Q: What chemical problem does this site pose?

A: The target, an ArsR family DNA-binding transcriptional regulator from Actinomycetes, presents small nonpolar patches among polar and charged side chains, many of them basic. A minibinder has to cover those patches while leaving each nearby charge a partner or access to water. All structures and binding outcomes here are computational predictions, not measured results.

Q: The target sequence is: MTLVATPQQQRTAPPDADLDHAVEVLRLLADRTRLAILAMLDGTEMSVTAIAAALDRPGPAVSQHLAKLRAGRLVTARRDGTTMYYGQPDEHVAALVTNVLHHTEHVLYATPPHHR

The starting binder, our first template, is: GRERRREKLVRLARRFQEAIARDDDEAMERYARLIQAELLAQGFDFAEVEAEFEIYLQLPDDATVDELIEMFRRFLDEQ

What happens in a trial of I20L with R33Y?

A: Binder Ile20, in helix 1, rests on target Gln64 and makes a backbone hydrogen bond with Lys68. Binder Arg33, in helix 2, touches target Pro58 and hydrogen-bonds to the Asp56 backbone. The pair is disfavored by the calculation. No reliable pose emerges, so contacts cannot show which replacement is responsible.

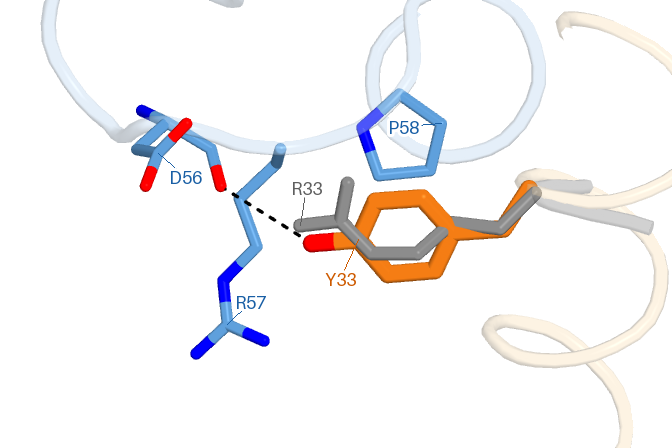
R33Y near target Asp56, Arg57 and Pro58, with the old side chain gray, the new one orange and target residues blue. Throughout, dashed lines are the polar contacts of just the one model drawn; the text follows the consensus of the predictions, so the two can differ.

Q: What about R33H with D61P?

A: This changes Arg33 again, along with binder Asp61, a loop residue that grazes target Ala71. The calculation disfavors it. His33 keeps the contact with target Pro58 but loses the hydrogen bond, and Pro61 has no lasting partner. The missing bond or a stiffer loop could be the cost.

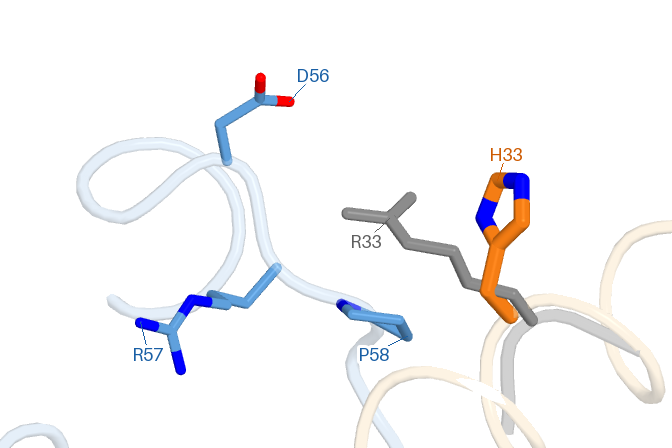
R33H beside target Asp56, Arg57 and Pro58.

Q: And E50N with Q79R?

A: Binder Glu50, in helix 3, hydrogen-bonds to target Thr49, while the binder's terminal Gln79 makes no persistent contact. This trial is favored, and both replacements enter the template. Asn50 keeps the bond and adds packing on target Val48, whereas Arg79 stays free. Elsewhere, binder Asp25 gains salt bridges to target Arg34 and Lys68, though helix 1 loses some contacts. The shorter, neutral amide probably fits better, but its effect is not isolated.

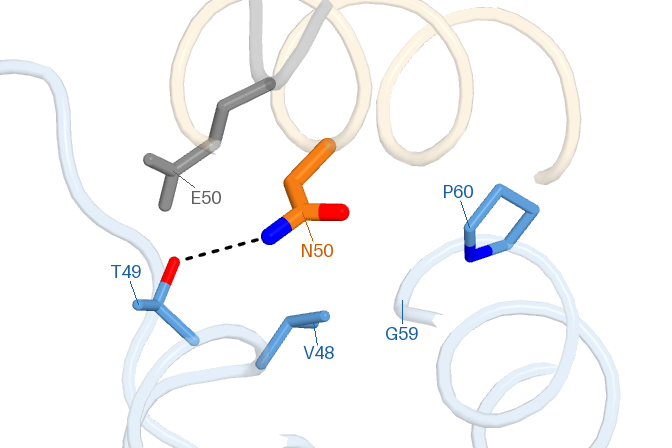
E50N beside target Val48 and Thr49.

Q: How does that template respond to N50I and F53V?

A: Asn50 sits against target Val48 and Thr49, and binder Phe53, a turn further along, lies on target Pro60. The result is strongly disfavored, with no dependable placement. Isoleucine cannot form the amide's hydrogen bond, and valine probably covers proline less well than an aromatic ring does.

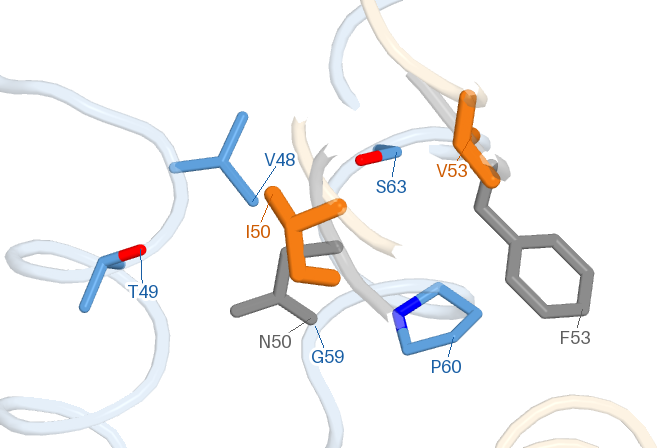
N50I and F53V near target Val48, Thr49 and Pro60.

Q: What of M28Q with F53D?

A: Binder Met28, in helix 2, lies across target Ala61, Gln64 and His65, while Phe53 covers target Pro60. The calculation heavily disfavors the pair and settles on no clear pose. Both replacements make nonpolar contacts polar, and burying aspartate against proline is likely to be costly.

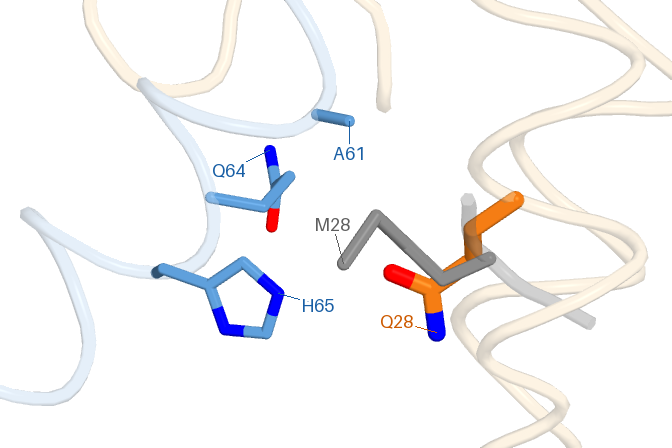
M28Q beside target Ala61, Gln64 and His65.

Q: How do R33Y and F53Y fare together?

A: In this template, Arg33 touches target Pro58 near the like-charged Arg57, and Phe53 meets target Pro60. The variant is strongly disfavored. Tyr33 keeps its proline contact and bonds to the target's Asp56 backbone, and Tyr53 packs against target Gly59 and Pro60. However, the binder shifts, and its Gln36 loses a hydrogen bond to the target's Gly59 backbone. That displacement may outweigh the local gains.

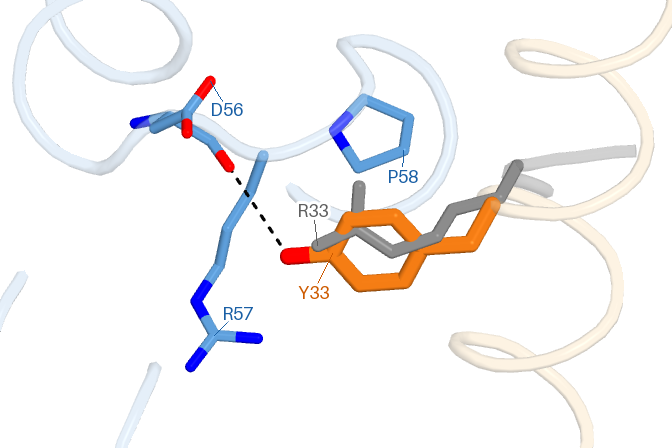
R33Y alongside target Asp56, Arg57 and Pro58.

Q: Suppose the replacements are I20M and D25E?

A: Ile20 touches target Gln64. Asp25, in helix 2, pairs with target Arg34 and Lys68 and leans on His65. This combination is disfavored by a wide margin, leaving the pose uncertain. Glutamate preserves the charge, so its extra reach, or methionine's different shape, may be the difficulty.

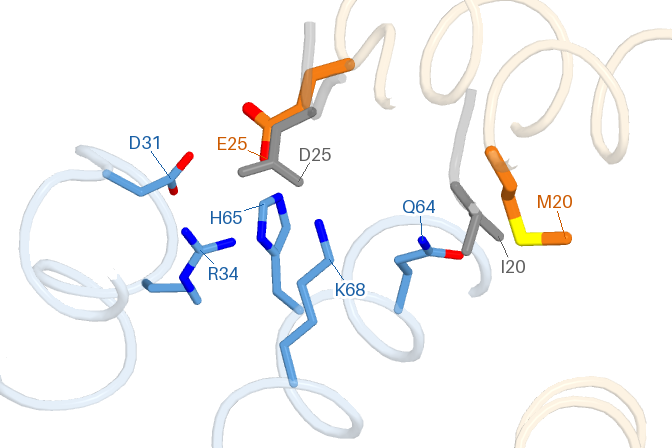
D25E and I20M near target Arg34, Gln64, His65 and Lys68.

Q: And M28T with R33M?

A: Met28 spans target Ala61, Gln64 and His65, and Arg33 borders target Pro58. The calculation strongly disfavors this trial, and no trustworthy complex results. Threonine is short and branched near the backbone, so it may both leave a gap and weaken helix 2.

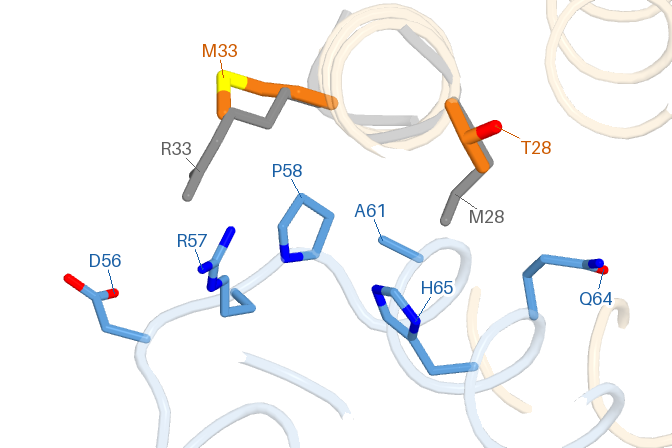
M28T and R33M near target Pro58, Ala61, Gln64 and His65.

Q: What do A32L and N50Y do?

A: Binder Ala32, in helix 2, nestles against target Pro58, Pro60 and Ala61, while Asn50 meets target Val48 and Thr49. These replacements are sharply disfavored, without a convincing pose. Both add bulk where the surfaces already meet, so crowding is plausible.

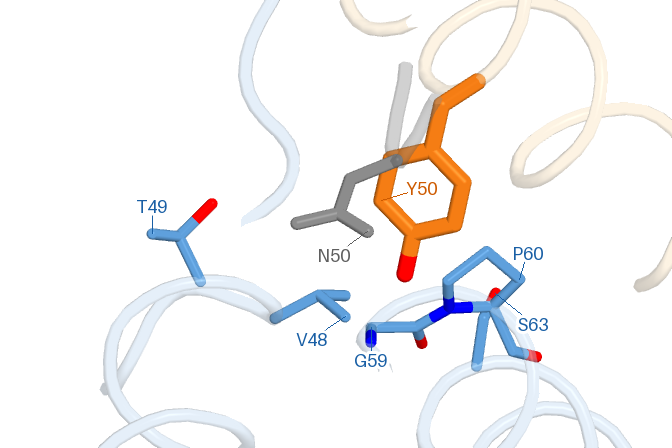
N50Y near target Val48, Thr49 and Pro60.

Q: How about I20W with F53L?

A: The old side chains rest on target Gln64 and Pro60, respectively. The pair is strongly disfavored, and the binder cannot be placed reliably. Both positions remain hydrophobic, which suggests that size and shape also matter.

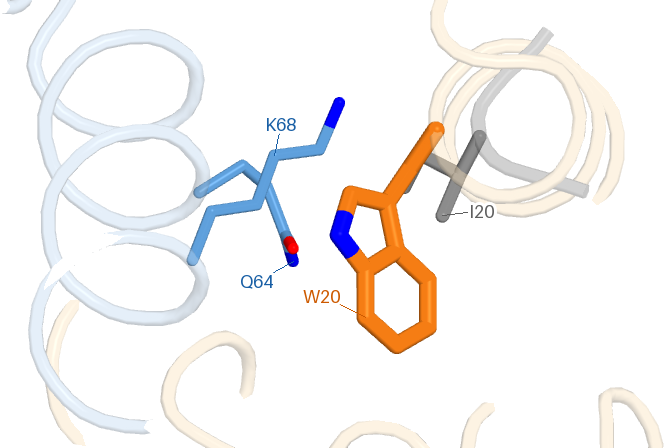
I20W beside target Gln64 and Lys68.

Q: What follows from N50L with E54D?

A: Asn50 bonds to target Thr49. Binder Glu54, also in helix 3, lies against target Val48 and Met84 and hydrogen-bonds to Tyr86. The calculation heavily disfavors the change. In a shifted pose, Leu50 meets target Pro60 and makes a backbone bond with Ser63, Asp54 only brushes target Gln64 and Ala67, and binder Asp25 loses its salt bridges. The original polar pair may help align the whole binder.

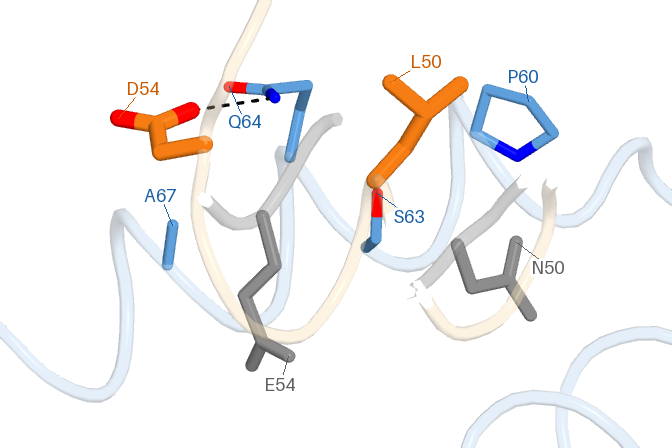
E54D and N50L near target Pro60, Ser63, Gln64 and Ala67, with the old binder laid onto the new pose.

Q: And D25W with N50A?

A: Asp25 engages target Arg34 and Lys68, and Asn50 engages target Val48 and Thr49. This trial is greatly disfavored and yields no settled arrangement. Removing polar anchors from two helices at once probably hurts, and tryptophan offers no charge to the basic patch.

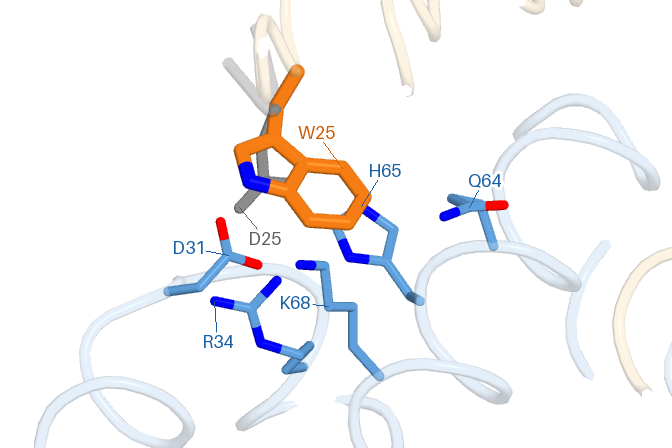
D25W among target Asp31, Arg34, His65 and Lys68.

Q: What about I20V with Q58V?

A: Ile20 contacts target Gln64, and binder Gln58, in helix 3, hydrogen-bonds to target Tyr86. The calculation disfavors the pair. Val20 still touches target Gln64 and adds a backbone bond with Lys68, while Val58 rests on target Met84. The pose moves and binder Asp25 loses its salt bridges, which, with the missing tyrosine bond, may explain the decline.

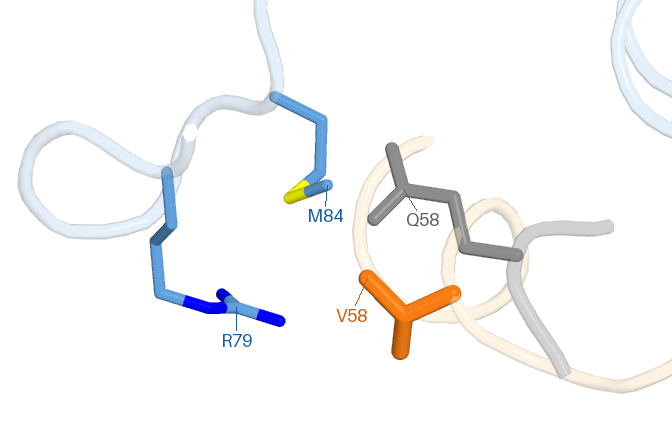
Q58V near target Arg79 and Met84, with the old binder laid onto the new pose.

Q: How does E29L with N50I compare?

A: Binder Glu29, in helix 2, forms a salt bridge with target Arg57 and touches Ala61, while Asn50 bonds to target Thr49. The variant is strongly disfavored, with its position unresolved. Neither new side chain can supply those polar interactions, a likely reason.

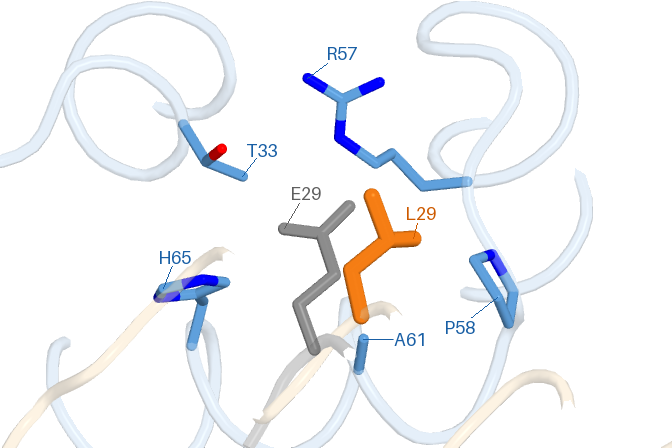
E29L near target Thr33, Arg57, Ala61 and His65.

Q: And R33A with N50L?

A: Arg33 lies on target Pro58 near Arg57, and Asn50 contacts target Val48 and Thr49. The calculation disfavors this by a large margin. Ala33 still reaches target Pro58, and Leu50 packs against target Val48, Thr49 and Gly59. But the hydrogen bond to Thr49 disappears, as does that from binder Glu54 to target Tyr86. Extra packing apparently does not compensate.

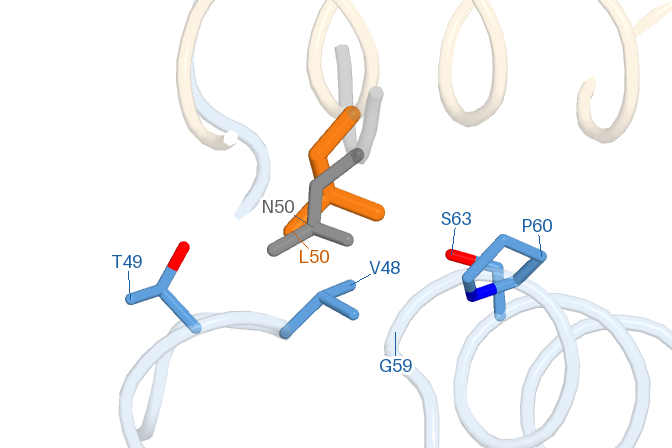
N50L beside target Val48, Thr49 and Gly59.

Q: What about R33A with L57A?

A: Arg33 again starts beside target Pro58 and Arg57, and binder Leu57, in helix 3, presses on target Ser63 and Gln64. This pair is strongly favored by the calculation and joins the template. Ala33 only skims target Pro58, Ala57 retains target Ser63, and binder Phe16 regains contact with target Gln64. Less bulk and less charge repulsion may let the helices seat better. Since R33A also appears in a strongly disfavored pair, its partner matters, but neither replacement is tested alone.

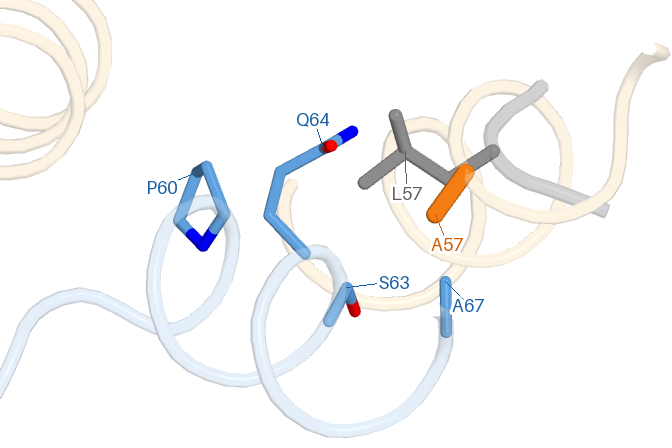
L57A near target Ser63, Gln64 and Ala67.

Q: Which design is best overall?

A: The one carrying R33A, E50N, L57A and Q79R, which is strongly favored over the start and has a confidently predicted interface. Its sequence is: GRERRREKLVRLARRFQEAIARDDDEAMERYAALIQAELLAQGFDFAEVNAEFEIYAQLPDDATVDELIEMFRRFLDER

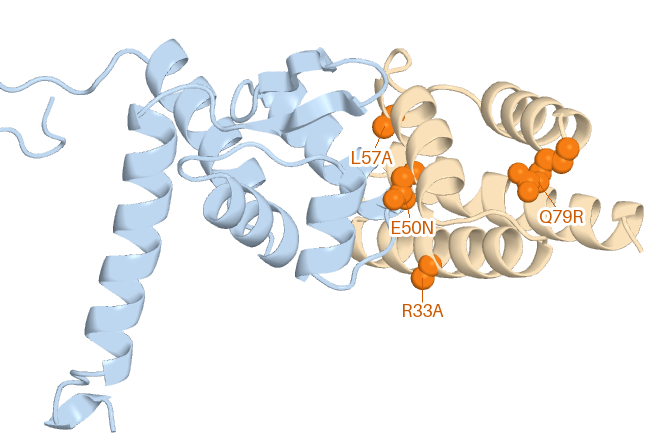
The final complex, with the target pale blue, the binder pale orange and side chains that differ from the start as orange spheres.

Q: What does this target want from a binder?

A: The predictions favor a closely fitted nonpolar center. Binder Ala32, Val49 and Phe53 surround target Pro60, with binder Gln36 bonding to the neighboring backbone. Binder Phe16, Ile20 and Met28 gather around target Gln64.

Around that center, they favor matched polar groups. Binder Asp23, Asp25 and Glu29 supply acids for the target's Arg34, Arg57 and Lys68, while binder Asn50 and Glu54 hydrogen-bond to target Thr49 and Tyr86, respectively. Alanines at binder positions 33 and 57 are favored together.

Predicted binding suffers in variants with nonpolar or aromatic residues at binder position 50, rings at 33, more bulk at 32, or replacements of Ile20, Asp25, Met28, Glu29, Phe53 or Glu54. Because every trial pairs two replacements, each of these single-position preferences remains an inference.